A nanobody against a bacterial nucleotidyltransferase domain

The starting design was a 125-residue nanobody whose place on its target could not be predicted with confidence. That target was a bacterial polymerase beta nucleotidyltransferase domain-containing protein, or possibly one domain of it. All structures and effects on binding were computed, and none was tested by experiment.

Target sequence: MRYRQTVLEREDEFMVKQYAMKALKKLRELLVRNFPEYVDRVILYGSQIDGKSKDYSDYDILVILKKPYDWKLKNEIYDKTWEIDFEYDILTDIRLISDYELETVKGKQSFISDALERGIVL

Starting nanobody: QVQLQESGGGLVQAGGSLRLSCAASGRISDFYNVGWFRQAPGKEREFVAAIRWSDDRTKYVDSVKGRFTISRDNSKNTVYLEMNSLKPEDTAVYYCGAKDPGGGTGISAENYDYWGQGTQVTVSS

Predicted structure:
């Protein structure tokens, strides 16, 4: 009984994660298509990887950009991510950092290190 | 400093309707989005709905889709939550939250920068 219950619970968790991964890979594709000169890597990190996620937790996404960006580009990228959130009914939290900024104190932030060391590149 | 004030809560029977208001003391149009959250006793504050200020795109938690509507009135610097077909499980303190443009796009409660004091909604069976 306990073994069968555990297997069913894992199948449910697996299906939820697979659906979310599908949505997140579509997010990466959308960003690369719309911002080809800017997007370098799109990385899933945080509690969703560690299995410590709570109900209504965001999927933490780091977008690494090839070039510096301004507020206008940031908002355009953010607007695209809501398209995926809406279409796939998921919650994402998108953060941006440029390659140039990775070499500064901004690149030393703990969530940057977490993403680069333990994240899933999408 | 921005302050948010919720109003419109109360006691209502199941199937009834309420309209919550969130009035801001500063320019609410300076935020990336504004959201409604709720917290029942012994539970974490959970997302209900959000509206992106630039274009009025909305997001809802599944349990309220088709029953709740988030909207805004720029002239009154106010965001609304119209709640229809209310159920006992909608009973909670409802909070309005606002999120600055920086710091990411998350709509979970921990990502919001400003909060009101909350308004109680009680739905009797």

Residues were numbered sequentially along each chain, without an antibody numbering scheme. Each trial made a substitution in the baseline, the best nanobody up to that point.

Trial 1. G106R, in the CDR3 loop, scored below the baseline. It put a long, positively charged side chain where glycine had none. Neither version had a reliable placement on the target, so no contact could explain the drop, and Gly106 stayed.

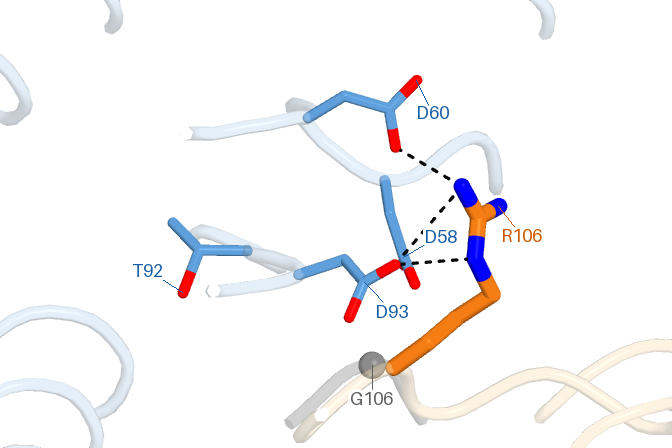
G106R is shown with target Asp58, Asp60 and Asp93, with the old residue gray, the new one orange and the target's residues blue. Dashes in these pictures mark polar contacts in a single prediction; the description keeps to bonds found in a majority of the models.

Trial 2. A50L, in CDR2, scored about level with the baseline. The larger hydrophobic side chain left the nanobody's position just as uncertain, and Ala50 was kept.

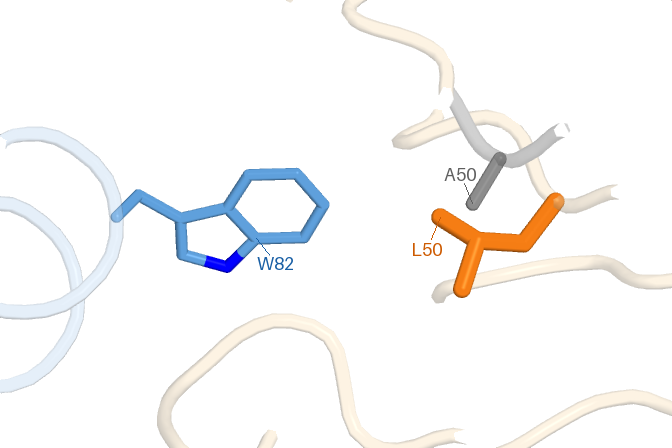
A50L is shown with target Trp82.

Trial 3. With G103Q in CDR3, the design scored below the baseline. Glutamine added a polar side chain at the expense of backbone freedom, but there was no dependable interface from which to read a cause. Gly103 remained.

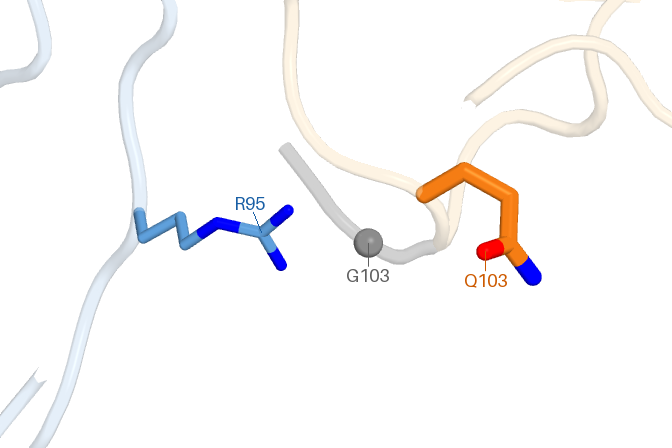
G103Q appears with target Arg95.

Trial 4. N111S, also in CDR3, scored below the baseline and was dropped. Shortening this neutral, polar side chain left the complex unsettled and the loss unexplained.

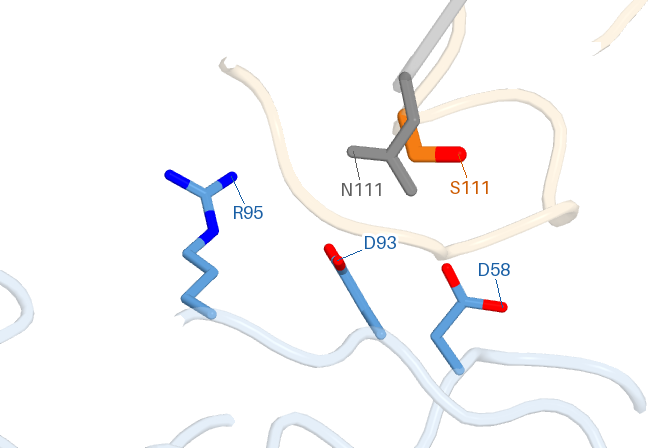
N111S is drawn with target Asp58, Asp93 and Arg95.

Trial 5. The CDR3 substitution S108W scored below the baseline. Tryptophan offered a broad aromatic surface, yet no clear binding arrangement emerged, and the serine stayed.

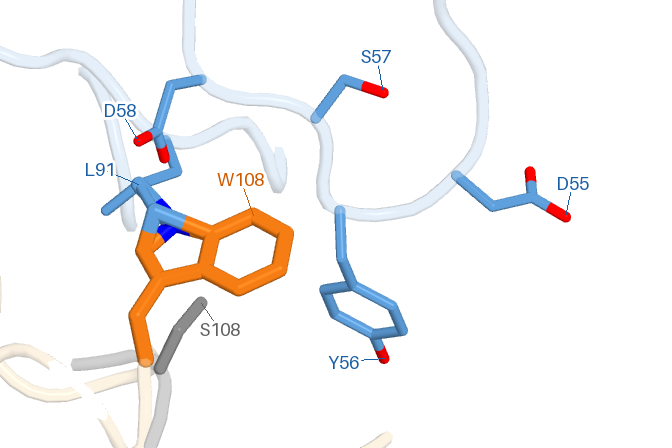
S108W is shown with target Tyr56, Asp58 and Leu91, with the old binder laid onto the new pose.

Trial 6. S108A, which removed the hydroxyl at the same position, scored below the baseline. Since both a large and a small replacement had lost ground, serine's hydroxyl may have mattered, though no trustworthy contacts supported that inference. The starting design remained the baseline.

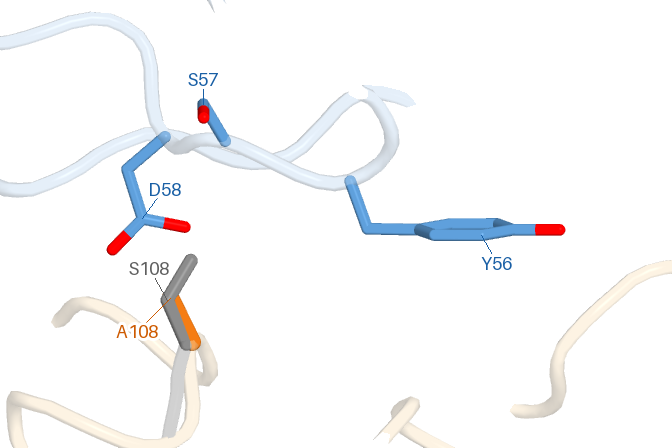
S108A appears with target Tyr56, Ser57 and Asp58.

Trial 7. T105Q, in CDR3, scored above the baseline and was carried forward. The nanobody now had a well-defined modeled position, in which Gln105 packed against target Tyr78 and Ile94 and hydrogen-bonded to the backbone of Ile94. Touching both a target helix and a target strand may have helped locate the loop.

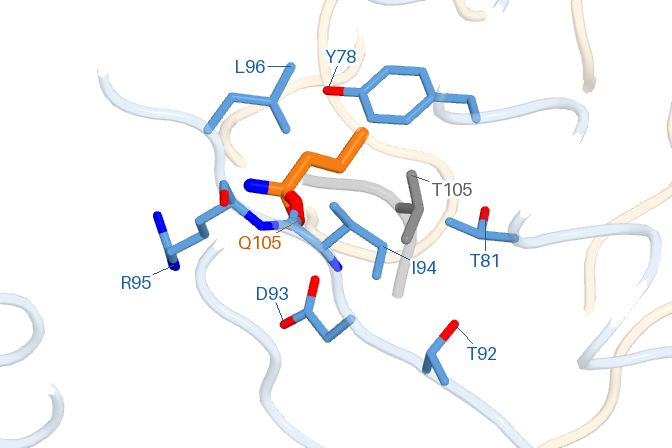
T105Q is drawn with target Tyr78, Asp93, Ile94 and Arg95.

Trial 8. G106K, in CDR3, scored far below the baseline and was discarded. Gly106 had only grazed target Trp82, and with lysine the placement became uncertain again. Together with the arginine result, this suggested that the loop needed glycine's small size or flexibility, or tolerated positive charge poorly here.

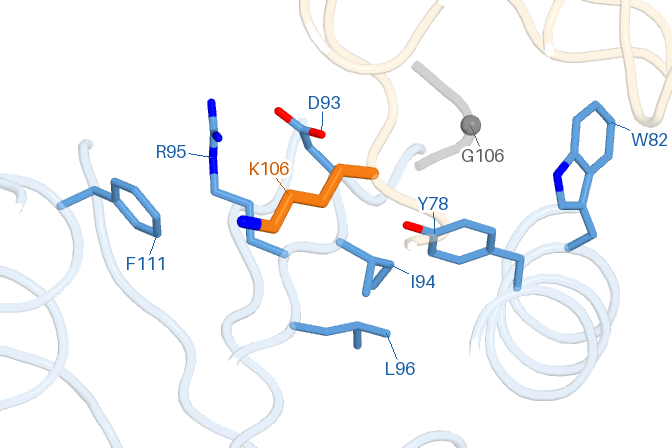
The G106K variant is laid onto the earlier design's pose, with target Tyr78, Trp82 and Asp93.

Trial 9. G102Y, in CDR3, scored about the same as the baseline. Gly102 had brushed target Trp71, Lys74 and Asn75, whereas the tyrosine rested against Trp71. Meanwhile, binder Gln105 gained packing with target Lys74 and lost it with Ile94. The gains and losses may have canceled, and Gly102 was retained.

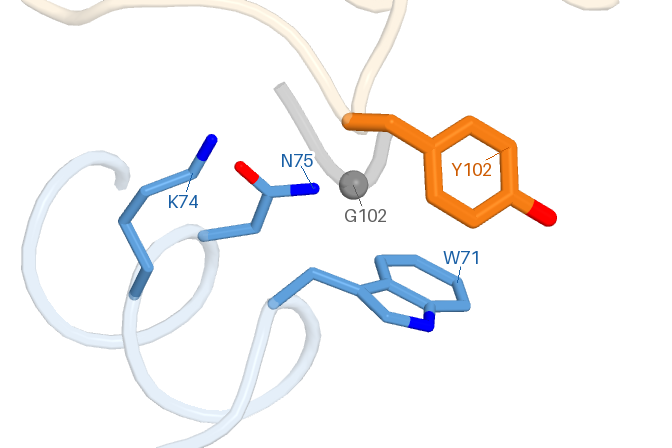
G102Y is shown with target Trp71, Lys74 and Asn75.

Trial 10. In CDR2, K59S scored below the baseline. Lys59 had lain against target Trp82, Asp85 and Leu91 and formed a salt bridge with Asp85. Serine had neither the reach nor the charge for that role, which probably explained why the variant had no reliable placement. Lys59 stayed.

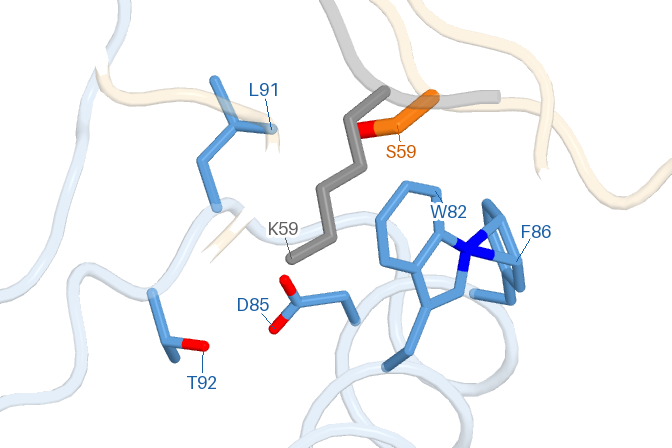
K59S appears with target Trp82, Asp85 and Leu91.

Trial 11. S108D, in CDR3, scored far below the baseline and was set aside. Ser108 had made only glancing contact with target Asp93, and the aspartate variant could not be placed with confidence. Repulsion between the acids was plausible, although it could not account for the earlier losses with neutral alanine and tryptophan.

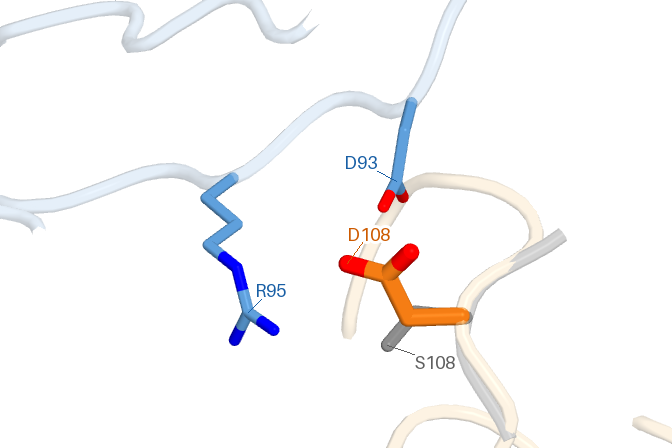
The S108D variant is laid onto the earlier design's pose, with target Asp93 and Arg95.

Trial 12. R52K, in CDR2, scored far above the baseline and was adopted. Arg52 had formed a salt bridge with target Asp79 and packed against Trp82, and Lys52 did the same, so the contacts did not explain the large gain. Lysine's compact charged tip may simply have fitted this helix better than arginine's broad, flat one.

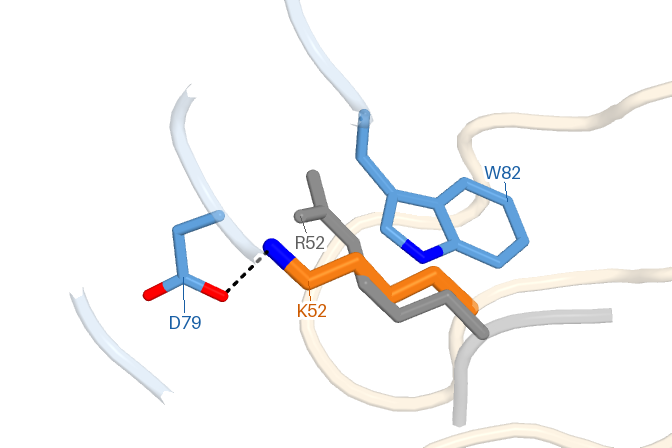
R52K is drawn with target Asp79 and Trp82.

Trial 13. The design with N111D in CDR3 scored above the baseline and replaced it. Asn111 had lightly touched target Asp93, while Asp111 formed a salt bridge with target Arg95. The new acid also sat near the like charge of Asp93. Elsewhere, binder Gly103 lost its backbone hydrogen bond to target Tyr78, and binder Gln105 lost its packing against target Ile94. The salt bridge apparently outweighed these costs.

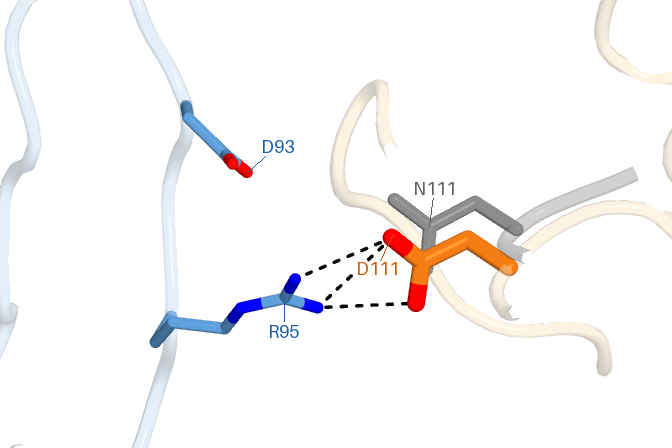
N111D is shown with target Asp93 and Arg95.

Trial 14. K59F, in CDR2, scored far below the baseline. Lysine's packing against target Trp82, Asp85 and Leu91, and its salt bridge with Asp85, gave way to an uncertain complex. Neither small, polar serine nor bulky, hydrophobic phenylalanine had replaced it successfully, suggesting that the site favored a flexible chain ending in a positive charge. Lys59 was kept.

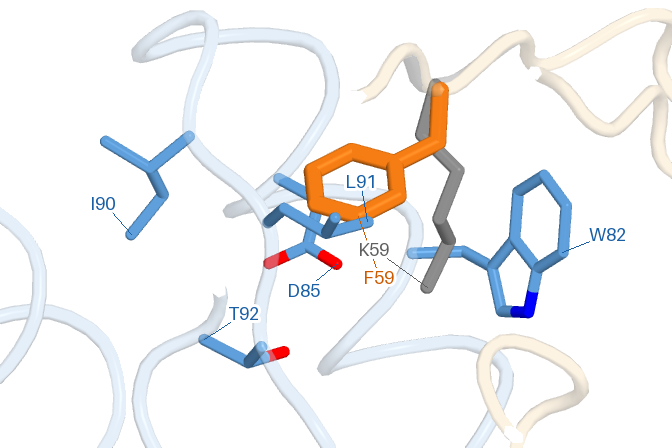
The K59F variant is laid onto the earlier design's pose, with target Trp82, Asp85 and Leu91.

Trial 15. Q105T, which restored the original CDR3 threonine, scored above the baseline and was kept. By then, Gln105 lay against target Lys74 and Tyr78 but no longer engaged Ile94. Thr105 preserved that packing and recovered both the contact with Ile94 and the hydrogen bond to its backbone. The preference seemed to depend on context: glutamine helped the starting sequence, while the shorter threonine did better once binder Lys52 and Asp111 were present.

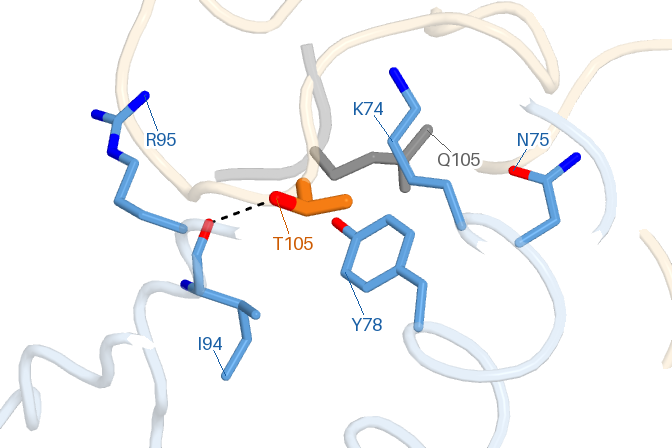
Q105T appears with target Lys74, Tyr78 and Ile94.

That design was the best overall. It scored far above the start and had a confidently predicted interface, although it differed only by R52K and N111D.

Final nanobody: QVQLQESGGGLVQAGGSLRLSCAASGRISDFYNVGWFRQAPGKEREFVAAIKWSDDRTKYVDSVKGRFTISRDNSKNTVYLEMNSLKPEDTAVYYCGAKDPGGGTGISAEDYDYWGQGTQVTVSS

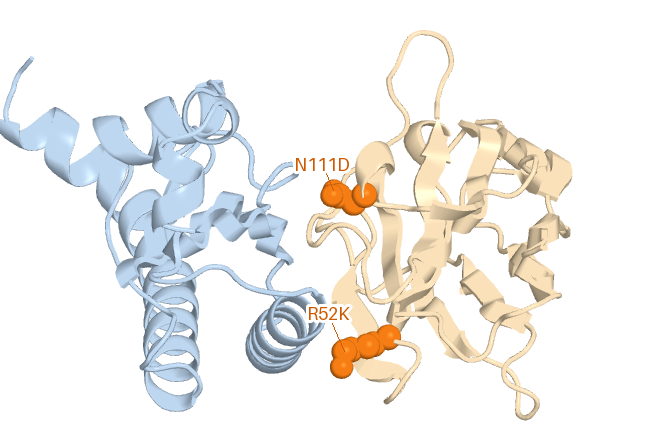
The whole final complex is shown with the target pale blue, the binder pale orange and the side chains from R52K and N111D as orange spheres.

The predictions favored a binder that surrounded the target's helical Trp82 and paired with the acids beside it. Lysines at binder positions 52 and 59 did both, packing against the tryptophan while forming salt bridges with Asp79 and Asp85, respectively. Binder Tyr32, Asn33, Ala50 and Arg57 also gathered around Trp82. From the framework, Phe47 met target Leu91 and Lys65 paired with target Asp89, though no trial tested those positions.

In CDR3, the predictions favored small residues and backbone hydrogen bonds. Binder Gly102 and Gly103 bonded through their backbones to target Lys74, Thr105 linked the target helix to the strand at Ile94, and an acid at binder position 111 paired with target Arg95.

They argued against long, positive side chains at binder position 106, glutamine at 103, serine at 111, and the tested replacements for Ser108 and Lys59. Extra bulk at 50 or 102 brought no predicted benefit. Even with the charge matched, side-chain shape appeared to matter, as lysine was strongly favored over arginine at 52.